# Tuning a nanobody against the immunity protein CdiI

The target is CdiI, a ribonuclease toxin immunity protein from an unclassified Chamaesiphon: MLSPNLFEGIQYDSDPFWVVKEFLNTLSGHYFYWGLNHVTNGQGCGTEHAGCVFPTDGKDEDEEIHDGVYCYYFDDSVVISEEDFRSILKVACERYIFIYPNCVDKKHIQAIIDKMK

The starting binder is a 125-residue nanobody: QVQLVESGGGSVQAGGSLRLSCAASGSISSFFAVGWFRQAPGKEREGVAALIVGTGGTYYADSVKGRFTVSLDNAKNTVYLQMNSLKPEDTALYYCAALEKLGYSGSSISGIDYWGQGTQVTVSA

Modelled complex:
């Protein structure tokens, strides 16, 4: 059974955060806890097609330091503030435990939510 | 602005049944998910049951699985929680909650978009 998306009804033409929501949707199943552990430690994560990169994730590659969290989904990308990323992440966490009241990581996710203001 | 109003709470002896209702002021078909939470005295609020509106998929806490059933009636704009084989540990204030399809608009930081005021369920031994 496919996992439900945490964000549905996205208005792609007017939502400045749609790339972030689509990235988080790629995690909404069994990848959610894995992704959460990375981003709460200020570490980017993702696959070839969707992910995020934090300012402190090595200025390795060929890329410049972004002034925020760089998120990508296929050919689209956005840079958002860490504050906005955390706010959207908090929404994703709350939706995840809403949908899965018996998830094994529920207490840890709730603790992370409680630490986000 | 959508409002959720719970009803159907009350007192019942252990082993009994109650059916909670949650009337929505807007169309339930516009929600992504609906669900029930509860909070007992001195405890944190916990999720009880969730229903994904589009697929009809349901999810339950282990403590209520097999005893509680969440459902919806789109024509009546109402979400139900049928509670059977009630136990004293089910005593709590029960809340209806909903997630809208859009989720996050950039200015809202709430992950659960709408909450009811709660209805009390008391189960005596």

Numbering runs sequentially along each chain and follows no antibody scheme. Every structure and binding outcome here is computed, not measured.

The site includes a target helix carrying E94, R95, F98 and I99, the loop after it, and the N-terminal loop around N5 and E8. Binder A33, F37, A50, A97, L99 and I112 surround target F98, while binder D113 forms a salt bridge with target R95.

Each step starts from the best design so far and is compared with it. Swaps carry forward only where stated.

## Step 1: F to I at position 32, A to T at 33, S to N at 110

True or false: these swaps weaken binding. True, predicted binding is far weaker.

Binder F32 rests against target N5, E8 and I99, and binder A33 against target F98. The variant has no reliable pose. Losing the ring or crowding F98 with threonine could be responsible.

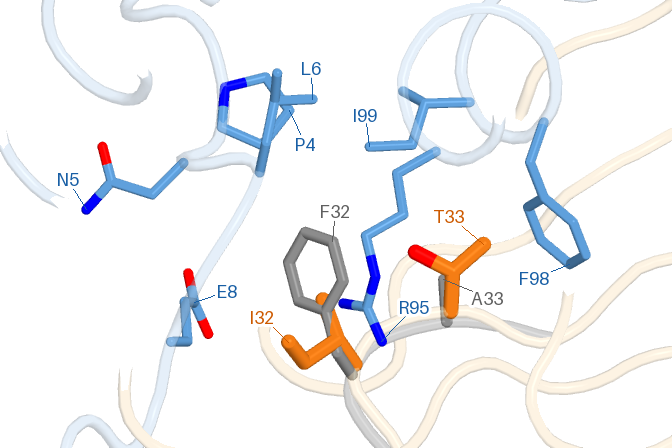
F to I at position 32 and A to T at 33 on the earlier pose, near target N5, E8 and F98, with old side chains gray, new ones orange and target residues blue. In every panel, a dashed line is a polar contact in that particular model; the text goes by what most predictions agree on, which may be fewer bonds.

## Step 2: G to L at position 106, I to R at 112

Does this variant bind more tightly than the best design so far? No, it is predicted to bind less tightly.

The binder docks differently, and its position 106 grazes target G44 instead of F17. Binder I112 lies against target F98, but arginine finds no steady partner, perhaps because its charge suits that nonpolar cluster poorly.

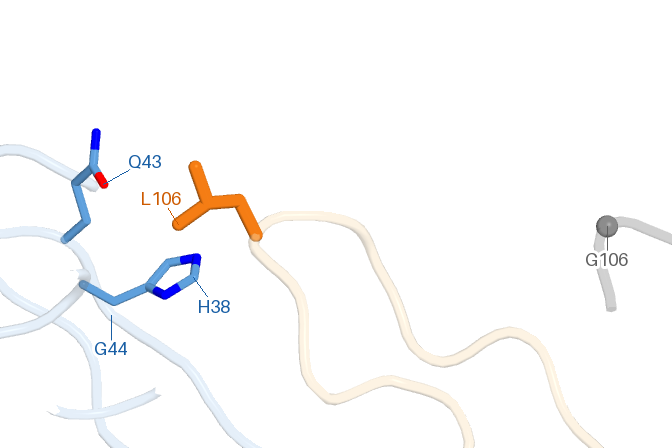
G to L at position 106 near target H38, Q43 and G44, with the old binder laid onto the new pose.

## Step 3: A to M at position 50, I to W at 112

What happens to affinity with these swaps? Predicted affinity falls sharply.

Both original residues touch target F98, and binder A50 also meets target I99. No dependable pose emerges, possibly because two larger side chains overfill the space around F98.

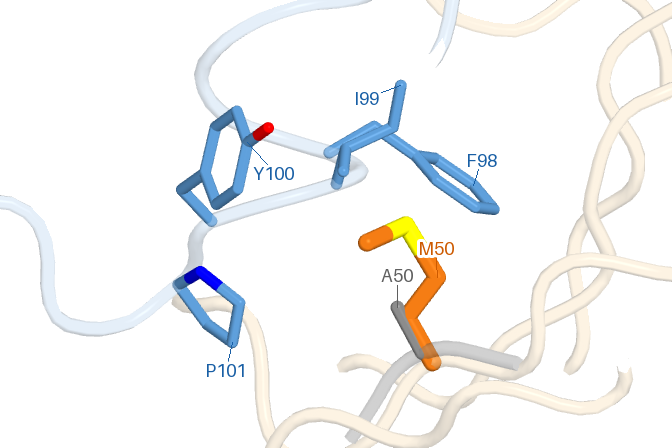
A to M at position 50 on the earlier pose, near target F98 and I99.

## Step 4: A to G at position 50, Y to A at 59, D to R at 113

Does this variant gain or lose affinity? It loses a great deal of predicted affinity.

The swaps trim side chains that cover target F98 through P101 and replace the acidic partner of target R95 with a positive charge. The new pose is uncertain, but lost packing and repulsion are both plausible.

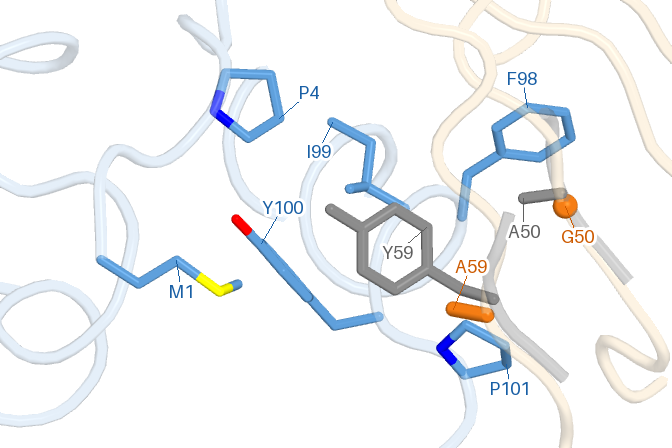
Y to A at position 59 and A to G at 50, near target F98, I99, Y100 and P101.

## Step 5: F to Y at position 32, A to I at 33, Y to G at 104

Would adopting this variant improve our hit? No, it is a large predicted setback.

Binder Y104 contacts target F17, S87, I88 and V91, packing that glycine cannot supply. Isoleucine at binder position 33 may also crowd target F98. The variant cannot be placed reliably, and no swap can be singled out.

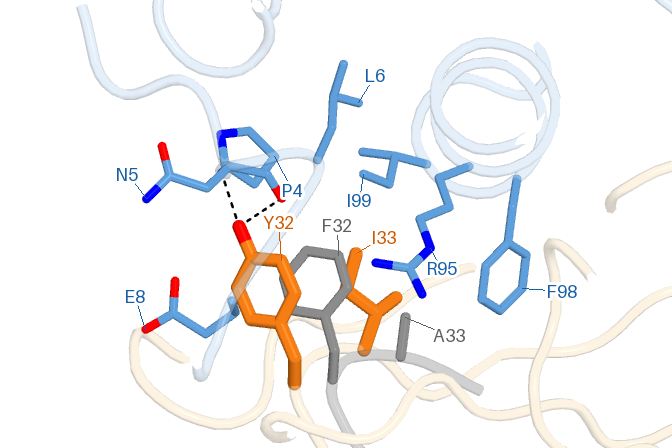
F to Y at position 32 and A to I at 33, near target N5, E8 and F98.

## Step 6: Y to F at position 59, E to A at 100

Would these swaps make the binder better? Probably, yes: predicted binding improves, and both carry forward.

Without its hydroxyl, the binder's ring at 59 stays on target I99 and Y100 and trades P101 for P4, a largely nonpolar patch that may suit phenylalanine. Binder A100 keeps the backbone hydrogen bond to target R95, while binder F32 leaves target I99. Either swap could supply the gain.

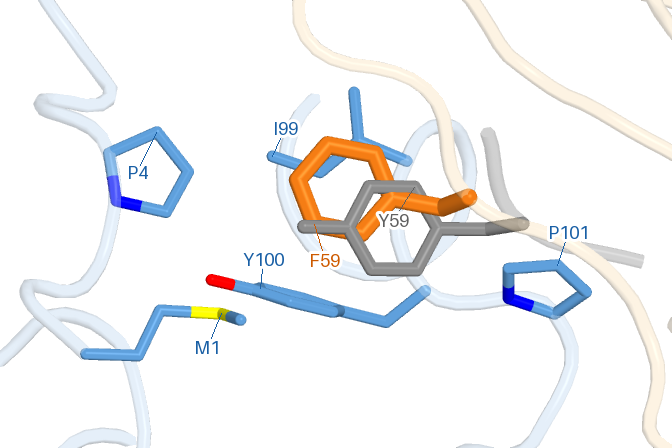
Y to F at position 59, near target P4, I99, Y100 and P101.

## Step 7: F to L at position 31, F to Y at 32, S to K at 110

True or false: these swaps weaken binding. False, predicted binding strengthens, and all three carry forward.

The pose shifts. Binder F32 touches target L6 and R95, whereas its replacement lies against N5 and E8 and hydrogen-bonds to the N5 backbone. Binder L31 has no steady contact, and K110 only brushes the target. Binder F59 and A61 gain target P101, and binder L99 gains target I99, although hydrogen bonds to target N102 disappear. The added hydroxyl is a plausible contributor, but it is not tested alone.

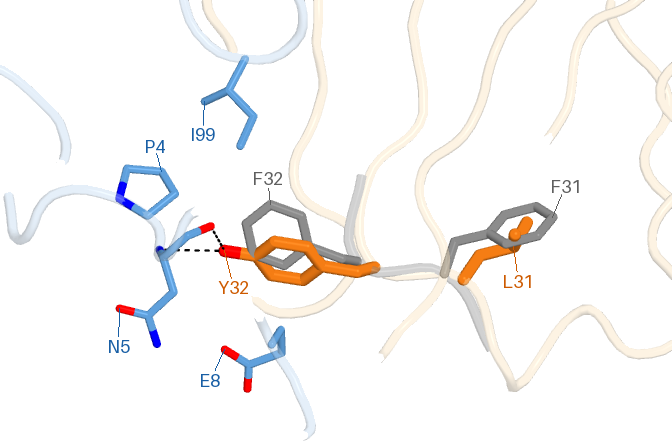
F to Y at position 32 and F to L at 31 near target N5 and E8, with the old binder laid onto the new pose.

## Step 8: Y to K at position 32, A to P at 50, L to W at 99

Does this variant bind more tightly than the best design so far? No, far less tightly, by prediction.

No trustworthy pose emerges. Lysine removes the ring beside target N5, proline may distort the binder's strand, and tryptophan may be too bulky where leucine meets target R95, F98 and I99.

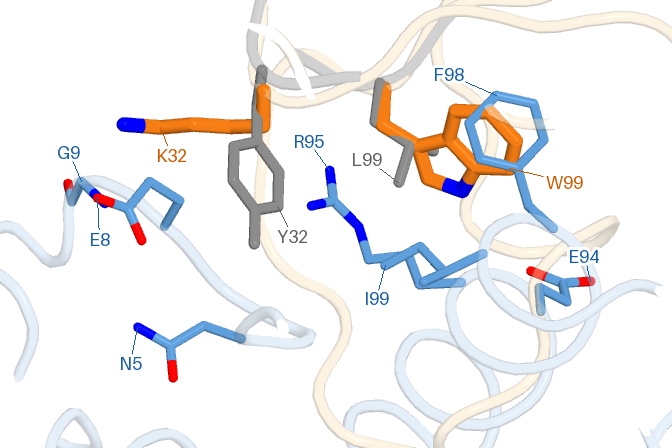
Y to K at position 32 and L to W at 99 on the earlier pose, near target N5, R95 and F98.

## Step 9: I to Y at position 52, I to V at 112

What happens to affinity with this pair? Computed affinity falls steeply.

Binder I52 touches target P4 and I99, and binder I112 touches target F98. The variant's pose is unresolved. Tyrosine may be too large for the first spot, or valine too short for the second.

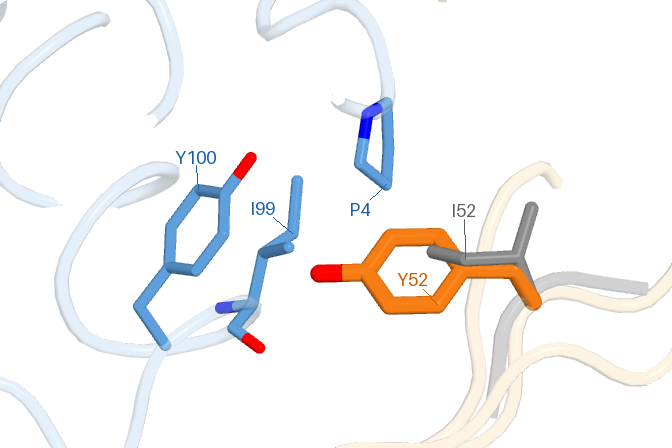
I to Y at position 52 on the earlier pose, near target P4, I99 and Y100.

## Step 10: K to Y at position 110, G to E at 111, D to L at 113

Does this variant gain or lose affinity? It is predicted to lose heavily.

The backbone of binder G111 hydrogen-bonds to target E94 and R95, so glutamate here may crowd the helix or repel E94. Leucine also cannot keep the salt bridge to R95. No reliable pose is available to check either explanation.

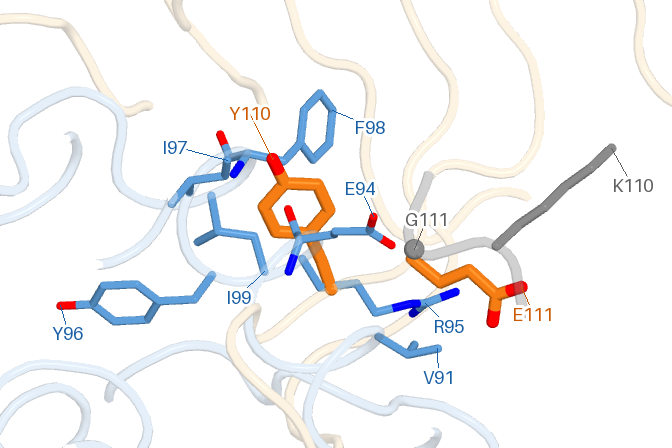
G to E at position 111 and K to Y at 110 on the earlier pose, near target V91, E94 and R95.

## Step 11: Y to A at position 32, L to Q at 102

Would switching to this variant improve our hit? No, it is a predicted setback.

Alanine keeps contact with target E8 but loses N5. Glutamine retains the backbone bond to target E8 and contact with K21, but gives up F7 and I10. Thinner packing along this loop probably contributes.

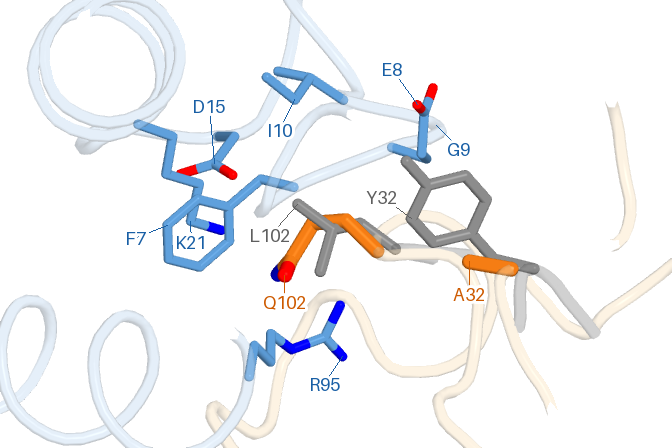
L to Q at position 102 and Y to A at 32, near target F7, E8, I10 and K21.

## Step 12: L to N at position 99, D to Y at 113

Would these swaps make the binder better? Probably not; modelled binding looks far worse.

Polar asparagine replaces a leucine lying against target R95, F98 and I99, and tyrosine removes the charge paired with R95. Either change might explain why no convincing pose appears.

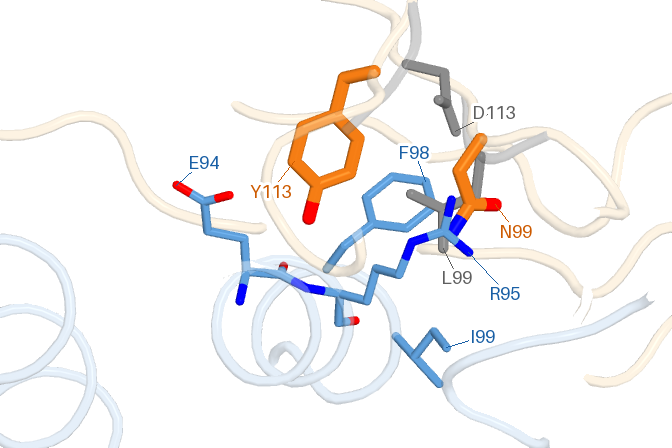
L to N at position 99 and D to Y at 113 on the earlier pose, near target R95, F98 and I99.

## Step 13: A to F at position 100, G to S at 111

True or false: this pair weakens binding. True, predicted binding is much weaker.

Binder position 100 keeps its backbone bond to target R95. Serine touches and hydrogen-bonds to target E94, but glycine's backbone bonds to E94 and R95 vanish. Elsewhere, binder A61, L99 and L102 lose target P101, I99 and K21, respectively, suggesting a looser overall fit.

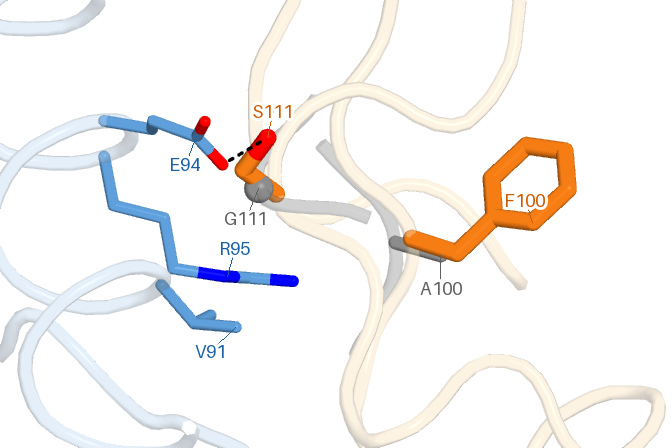
G to S at position 111 and A to F at 100, near target V91, E94 and R95.

## Step 14: Y to N at position 32, L to I at 99, L to H at 102

Does this variant bind more tightly than the best design so far? No, it is expected to bind far less tightly.

Its placement is uncertain. Asparagine and histidine may cover the target's N-terminal loop poorly, while isoleucine, branching nearer the backbone, may fit differently against target F98.

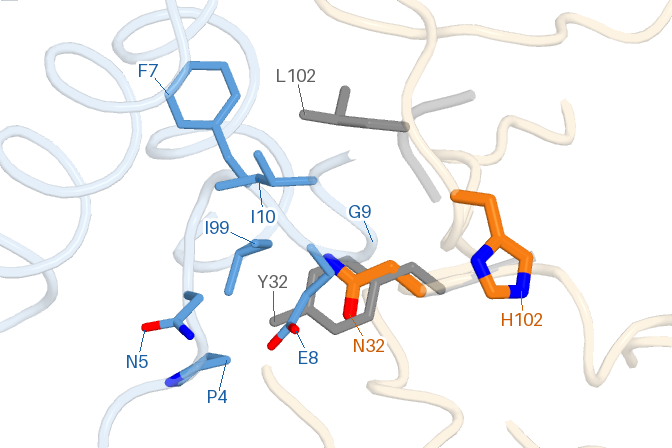
L to H at position 102 and Y to N at 32, near target N5, F7, E8 and I10.

## Step 15: F to I at position 59, L to F at 99, L to K at 102

What happens to affinity with these swaps? Predicted affinity drops sharply.

The binder loses its ring beside target P4 and Y100, adds bulk near F98 and brings a charge toward nonpolar F7 and I10. Any of these could hurt, and no dependable pose distinguishes them.

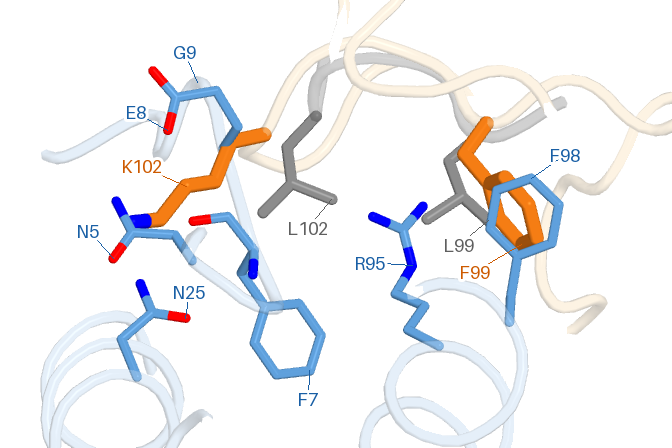
L to K at position 102 and L to F at 99 on the earlier pose, near target F7, E8 and F98.

## Step 16: F to V at position 59, S to Y at 108

Does this variant gain or lose affinity? It loses a great deal in the prediction.

Valine touches target I99 and P101 but abandons M1, P4 and Y100, and binder Y32, A50 and A61 also lose packing. Binder Y108, unlike serine, reaches target S14 through F17 and K21, and hydrogen bonds to target N102 return. These additions apparently cannot offset the losses.

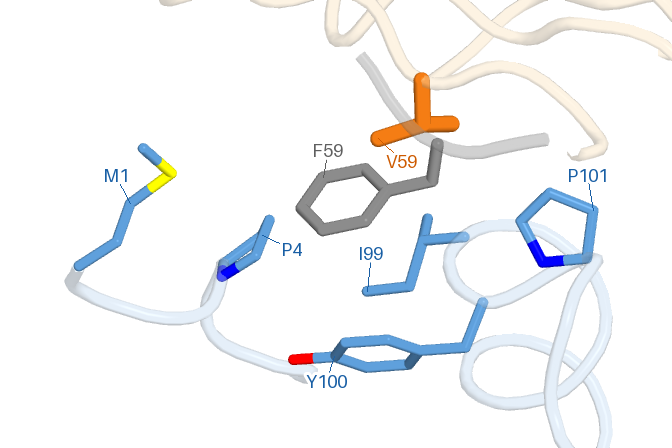
F to V at position 59, near target M1, P4, Y100 and P101.

## The resulting design and what CdiI wants

The best design overall combines the swaps from steps 6 and 7: QVQLVESGGGSVQAGGSLRLSCAASGSISSLYAVGWFRQAPGKEREGVAALIVGTGGTFYADSVKGRFTVSLDNAKNTVYLQMNSLKPEDTALYYCAALAKLGYSGSSIKGIDYWGQGTQVTVSA

It is predicted to bind far better than the start, with moderate confidence in the modelled interface.

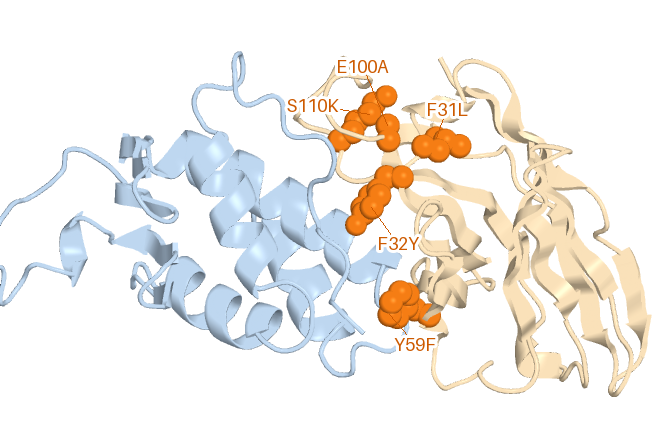
The final complex, with the target pale blue, the binder pale orange and side chains that differ from the start as orange spheres.

The predictions favor a snug nonpolar pocket around target F98, built from binder F37, A50, A97, L99 and I112. Beside it, they favor acidic binder D113 opposite target R95, and glycine at binder position 111 for backbone bonds to the helix.

On the target's loops, they favor binder Y32 hydrogen-bonding to target N5, aromatic binder F59 against target P4, Y100 and P101, and nonpolar binder L102 against target F7 and I10.

Because the swaps come in groups, these individual preferences are inferences. Overall, the predictions argue against adding bulk or polarity around target F98, removing the salt bridge, or trading the packing of binder positions 32, 59 and 102 for contacts at the edge.